Client: The target is an HPt domain-containing protein from bacteria.

Target sequence: MRPSEYRQIIRDHLKSAYLLSDEKIDALLPGFLETLRSHLEDLEHVLNGSDMKAMNRRAGHTIKGALLNLGLKDLAAIALAIEKSCLDRKGRAEHAILVGKLKAEIEKII

Starting minibinder: SQKERSLRALRSFLAAARRELAATRRRAAANEGSEKEGALLRRIHFLEPKISFIQFLIRDREAE

The predicted pose of the binder on its target:
């Protein structure tokens, strides 16, 4: 999906769900995206952390909630799949692929 | 004013989300271990961050 399409999805969602003006959205969006970047960084630490299951549950749940709040349903579905990963040897490989996919899409928005 | 209308709407959204969260939590407790529990927990996990987000929006608008 192209970067401009993501930003329009976010804008449309914030306007329809919360009745925010374009001016208010312009003022708040940089902070929302920085928060999203921070949550992505936390999720990336799961792959290198010592307590992967607990970190994954927390980080996956957190980024999923943030994505839903911005109206990014398709990305939230990827976050859900990441959260549900079993984190055995095969599951960690799948987890890494999904996190990479989510990161690539989020970087298009930022 | 637009600010007052916006705050009334946001507070209404917050109240509705809180009511739904409370009801969904009761349903999840009543369906513990059943096939319905998963969907109810997913709804709770949607509503909790939404409530926090609405609370932020209210505080931000009040600061104007």
């Amino acid at each position: 999906m192209r970067p401009s399409e993501y930003r329009q999805i976010i804008r449309d969602h914030l306007k329809s769900a919360y009745l925010l003006s374009d001016e208010k959205i312009d003022a708040l969006l940089p902070g929302f995206l920085e928060t999203l970047r921070s949550h992505l960084e936390d999720l990336e630490h799961v792959l290198n952390g010592s307590d992967m299951k607990a970190m994954n549950r927390r980080a996956g749940h957190t980024i999923k909630g943030a994505l839903l709040n911005l109206g990014l349903k398709d990305l939230a579905a990827i976050a859900l799949a990441i959260e549900k990963s079993c984190l055995d040897r095969k599951g960690r490989a799948e987890h890494a692929i999904l996190v990479g996919k989510l990161k690539a899409e989020i970087e298009k928005i930022i | 004013s637009q600010k007052e209308r916006s705050l009334r709407a946001l507070r209404s959204f917050l109240a509705a989300a809180r009511r739904e969260l409370a009801a969904t939590r009761r349903r999840a407790a009543a369906n513990e271990g059943s096939e319905k529990e998963g969907a109810l927990l997913r709804r709770i996990h949607f509503l909790e961050p939404k409530i926090s987000f609405i609370q932020f929006l209210i505080r931000d608008r009040e600061a104007e």

Consultant: All structures and outcomes here are computed predictions, untested by experiment.

Client: What does P49S do in the binder's second helix?

Consultant: It outperforms the start in silico and becomes the incumbent. Proline rests against target G65 and makes a backbone hydrogen bond to target N69. Serine keeps that bond and adds another to N69 through its hydroxyl. The added bond may explain the gain, as may removing a proline from a helix.

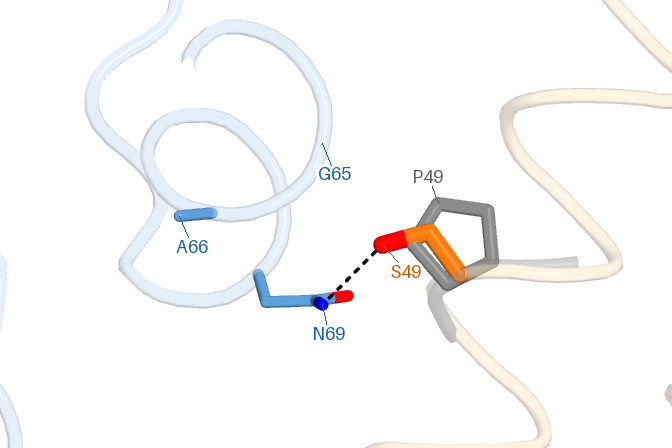
P49S beside target G65, A66 and N69, with the old side chain gray, the new one orange and target residues blue. Dashes in these pictures mark polar contacts in a single prediction; the description keeps to bonds found in a majority of the models.

Client: With S49 in place, what about F46V?

Consultant: The predicted effect is positive, so V46 is carried forward. Both residues meet target L68 from the second helix. The contact alone doesn't explain the gain, though compact valine may fit more comfortably than a ring.

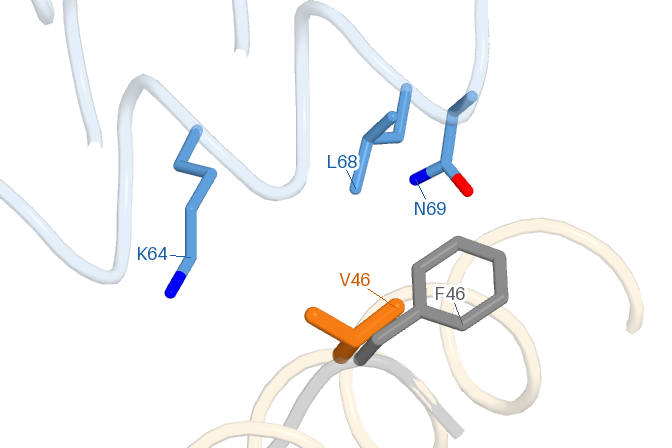
F46V with target K64, L68 and N69.

Client: And I54H, farther along that helix?

Consultant: It underperforms the incumbent by a wide margin in silico. Histidine still touches target Y18, as isoleucine does, but binder F13 loses its contacts with target Y18 and L19. A polar ring may unsettle this hydrophobic cluster. Binder R61 is no longer near the like-charged target K24, which apparently doesn't compensate.

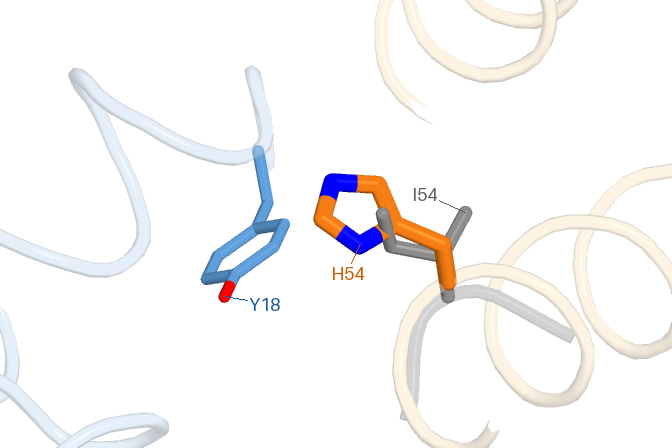
I54H with target Y18.

Client: How does K50N fare?

Consultant: It is predicted to destabilize the complex severely. K50, in the second helix, only grazes target Y18 and N69, yet the asparagine variant cannot be placed reliably on the target. Such light contacts don't account for so large a loss.

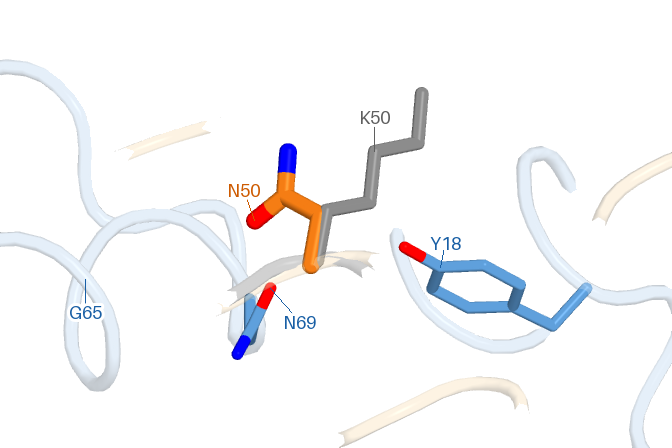
K50N overlaid on the earlier design's pose, with target Y18, G65 and N69.

Client: What about E35P in the binder's loop?

Consultant: The predicted effect is about neutral, and the incumbent keeps E35. Neither residue makes lasting contact with the target, and the loop seems to accommodate proline's restricted backbone.

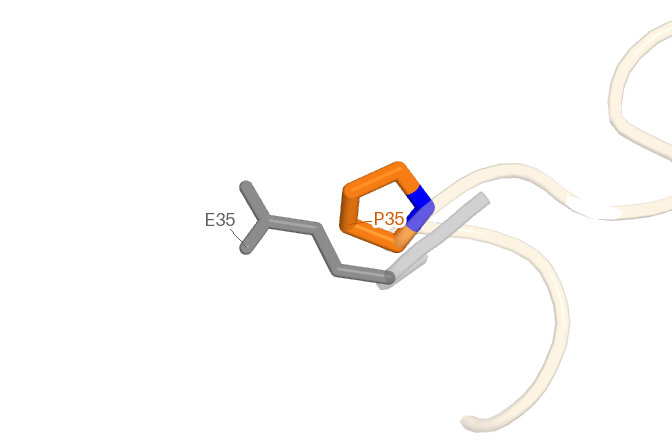
E35P, with no target residue close enough to be drawn.

Client: What happens with D60Y, late in the second helix?

Consultant: This swap is predicted to diminish binding sharply. Aspartate forms a salt bridge with target K24 and leans on target L28. Tyrosine retains the L28 contact but has no charge to pair with the lysine, which is the likely cost. New packing between binder E64 and target K24 doesn't rescue it.

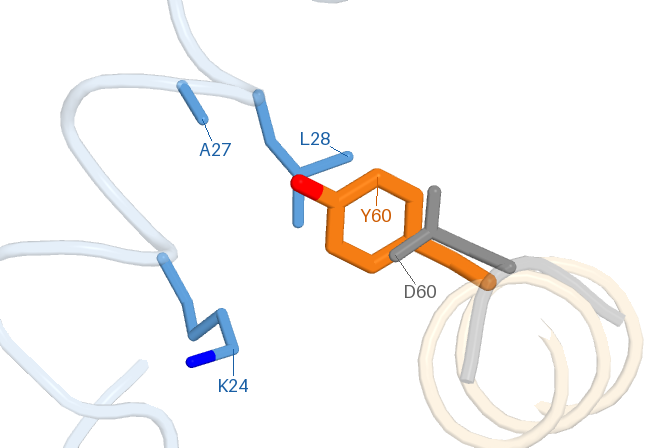
D60Y with target K24, A27 and L28.

Client: And I54T?

Consultant: Its predicted effect is strongly negative. Threonine hardly reaches target Y18, against which isoleucine sits, and binder F13 loses target L19, although binder L57 picks up target L20. Taken with the histidine variant, this suggests that position 54 needs a nonpolar side chain to support the cluster around Y18.

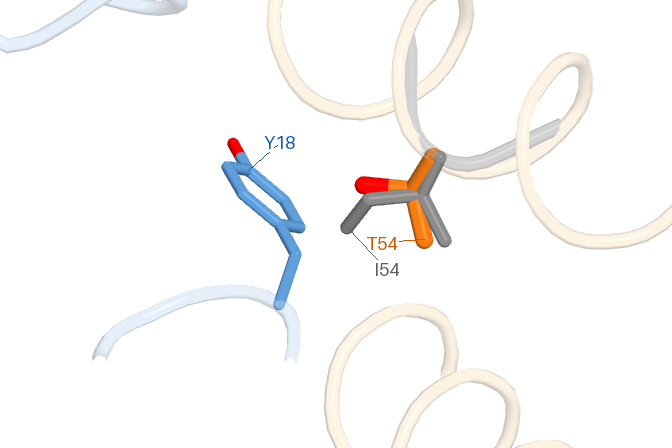
I54T with target Y18.

Client: How does S49N compare with the incumbent?

Consultant: It underperforms in silico. Asparagine keeps the contact with target G65 and a side-chain hydrogen bond to target N69, and adds a bond to the G65 backbone. However, serine's backbone bond to N69 is gone. The longer side chain may shift how the helix sits.

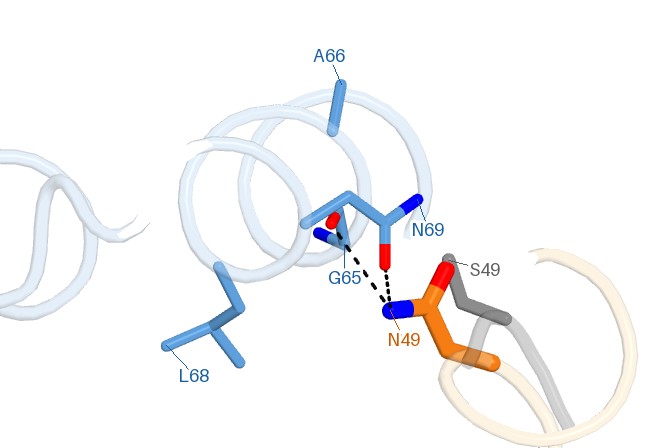
S49N with target G65, A66, L68 and N69.

Client: What does D60L do?

Consultant: Leucine is predicted to destabilize the complex greatly. It still meets target L28, but the salt bridge to target K24 disappears, and binder F56 loses its own contact with L28. Hydrophobic surface seems a poor substitute for charge here.

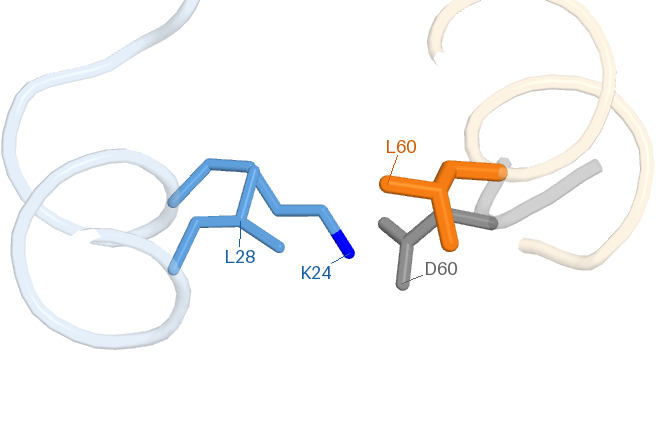
D60L with target K24 and L28.

Client: And V46L?

Consultant: The predicted effect is negative, so valine stays. Leucine touches target L68 just as valine does, leaving no obvious cause in the contacts. Since both leucine and phenylalanine trail valine, this spot may prefer a smaller hydrophobic side chain.

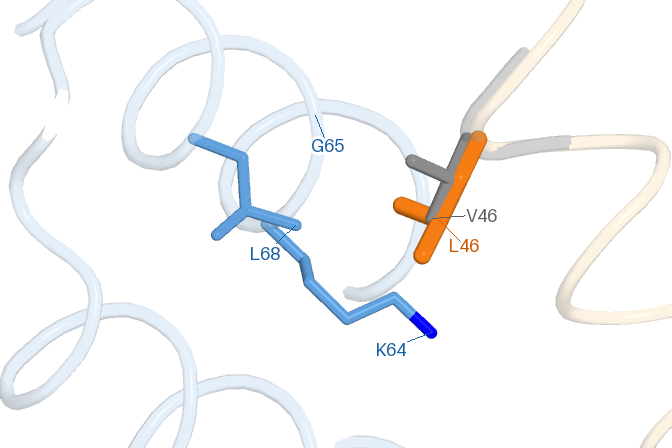
V46L with target K64, G65 and L68.

Client: What about F53Y, in the middle of the second helix?

Consultant: It underperforms drastically in silico. Phenylalanine nestles among target L14, Y18, F32 and N69, whereas the tyrosine variant has no dependable bound arrangement. The only addition is a hydroxyl, so this largely hydrophobic pocket probably lacks either room or a suitable partner for it.

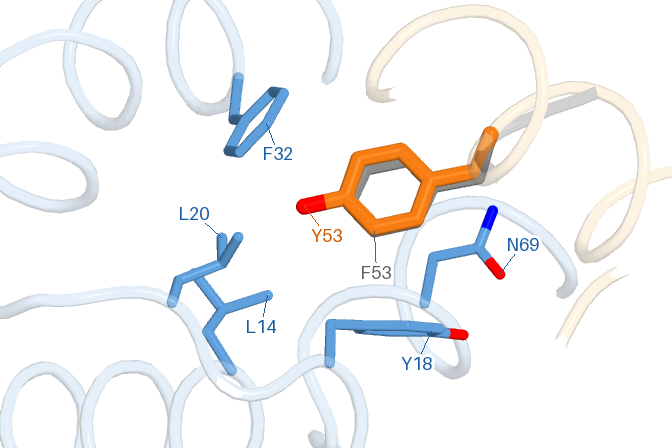
F53Y overlaid on the earlier design's pose, with target L14, Y18, L20, F32 and N69.

Client: And F53I?

Consultant: This one is also predicted to diminish binding severely. Where phenylalanine spans target L14, Y18, F32 and N69, isoleucine leaves the binder's placement uncertain. Being hydrophobic is apparently not enough, and the pocket seems to need the reach and flat shape of a phenyl ring.

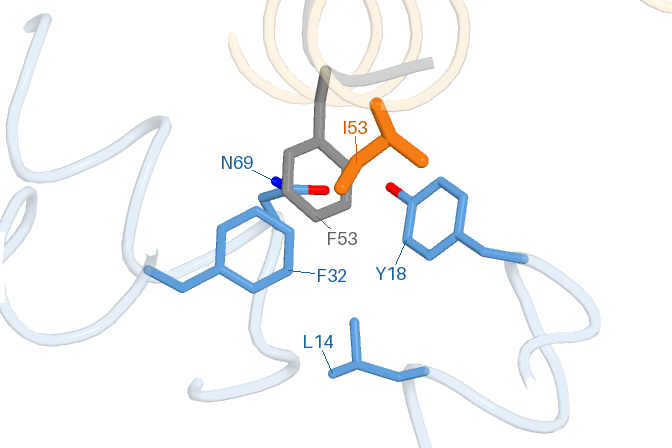
F53I with target L14, Y18, F32 and N69.

Client: How does H45L fare?

Consultant: The predicted effect is large and negative. From the second helix, both histidine and leucine lie against target H61, so the contacts don't reveal why. Histidine's flat, polar ring may complement another histidine in a way that leucine cannot.

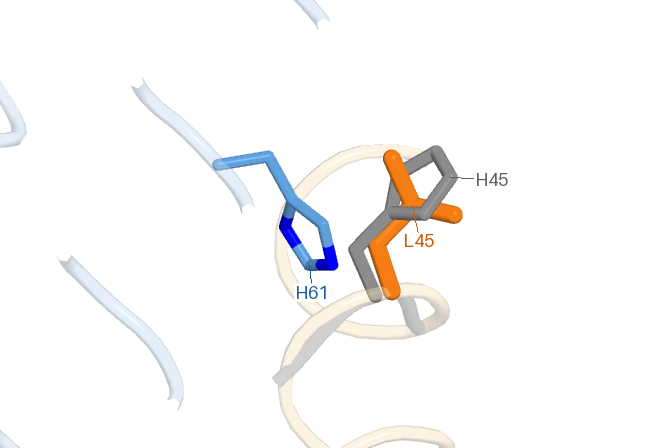
H45L with target H61.

Client: What about D60V?

Consultant: It underperforms heavily in silico. Valine preserves the contact with target L28 and gives up the salt bridge to target K24. Aromatic, longer and shorter hydrophobic replacements all fall far behind, which points to the missing carboxylate more than to size.

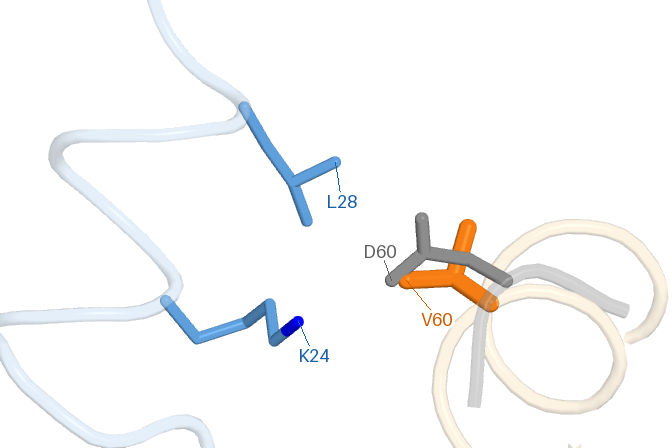
D60V with target K24 and L28.

Client: And E64D, at the binder's C-terminus?

Consultant: Predicted binding is essentially unchanged, and E64 stays. Both acids form a salt bridge with target K24. The chain end is probably flexible enough to absorb the difference in length.

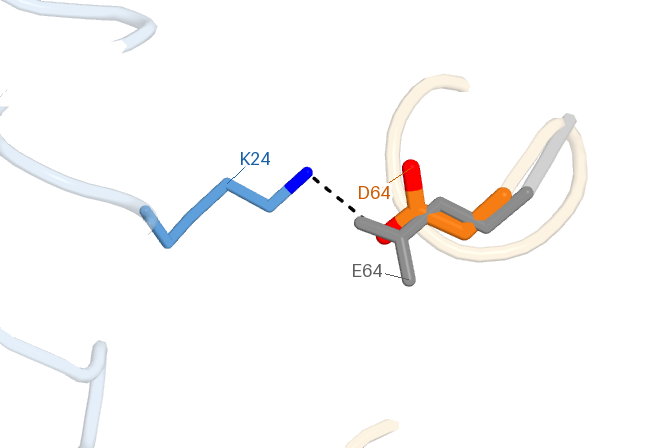
E64D with target K24.

Client: What does S49L do?

Consultant: It is predicted to destabilize the complex substantially. Leucine keeps the contact with target G65 and the backbone bond to target N69, but cannot make serine's side-chain bond. Its bulk may also crowd the close approach to the glycine. Of the residues compared here, only serine is both small and polar.

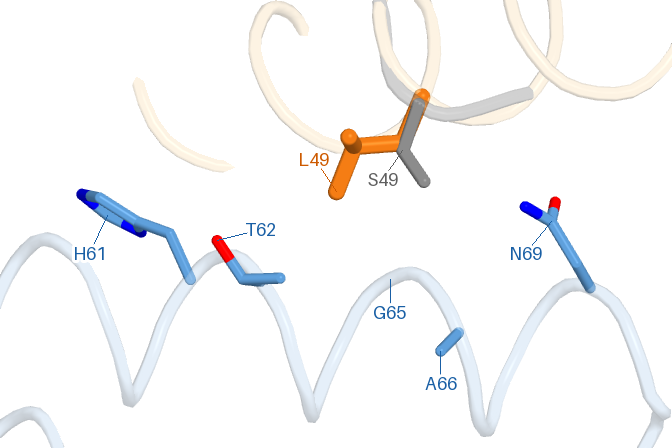
S49L with target H61, T62, G65, A66 and N69.

Client: What about F13H, in the binder's first helix?

Consultant: That swap is predicted to boost binding, and H13 joins S49 and V46 in the incumbent. Phenylalanine lies against target Y18 and L19. Histidine instead touches target A17 and Y18 and hydrogen-bonds to the A17 backbone. Elsewhere on the helix, binder Q2 gains a bond to the backbone of target L19, while binder S6 bonds to the backbone of target Y18 and touches L19. The polar ring may seat the helix where it can engage this stretch of exposed backbone.

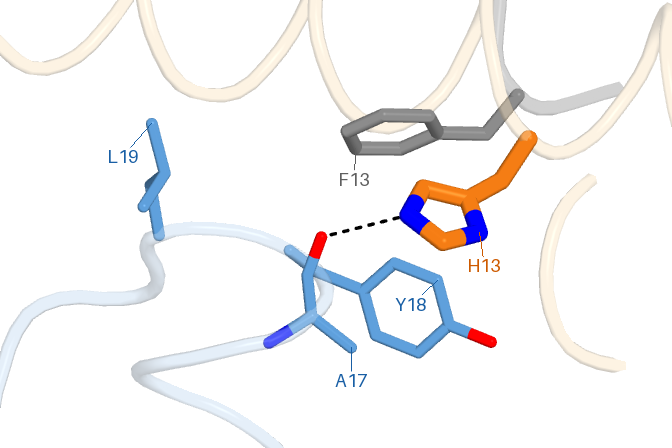
F13H with target A17, Y18 and L19.

Client: On that incumbent, how does E64Y do?

Consultant: It performs about equally in silico and isn't carried forward. The salt bridge to target K24 gives way to a glancing touch, and binder R42 stops resting against target K84. Neither contact appears essential, perhaps in the first case because binder D60 already pairs with K24.

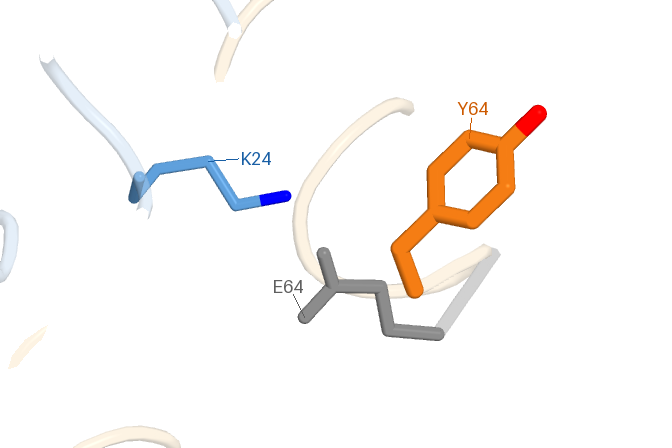
E64Y with target K24.

Client: And D60G?

Consultant: The predicted effect is strongly negative. Glycine removes the side chain that bridges to target K24, and no trustworthy placement of the binder emerges. Beyond losing the charge, like the other swaps at this position, it may loosen the helix.

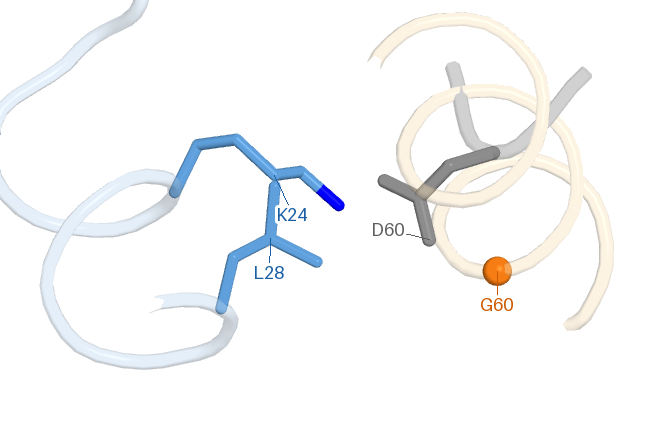
D60G overlaid on the earlier design's pose, with target K24 and L28.

Client: Which design ranks highest overall?

Consultant: F13H+F46V+P49S, which far outperforms the start in silico and has a confidently predicted interface.

Its sequence: SQKERSLRALRSHLAAARRELAATRRRAAANEGSEKEGALLRRIHVLESKISFIQFLIRDREAE

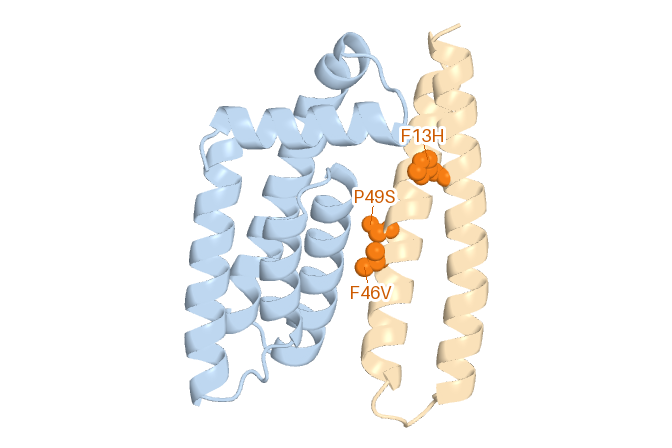
The whole final complex, with the target pale blue, the binder pale orange and the side chains that differ from the start as orange spheres.

Client: So what does this target want from a binder?

Consultant: The predictions favor a hydrophobic center with specific polar contacts around it. Binder F53 supplies a plain phenyl ring for the pocket of target L14, Y18, F32 and N69, and binder I54 provides nonpolar support against Y18. Binder F56 and L57 extend that surface in the model, though no variant tests them.

Earlier in the second helix, the favored residues are a small hydrogen-bonding serine at 49 facing target N69, a compact valine at 46 against target L68, and histidine at 45, which hydrogen-bonds to target H61 in the final model. In the first helix, histidine at 13 is preferred, bonding to the target's backbone alongside binder Q2 and S6. Position 60 calls for aspartate opposite target K24, while position 64 tolerates losing its bridge to the same lysine, and loop position 35 accepts proline.

The predictions argue against larger side chains at 46 and 49, polar ones at 54, tyrosine or isoleucine at 53, leucine at 45 and uncharged replacements at 60. They also favor keeping binder K50 over asparagine, however little it seems to touch the target.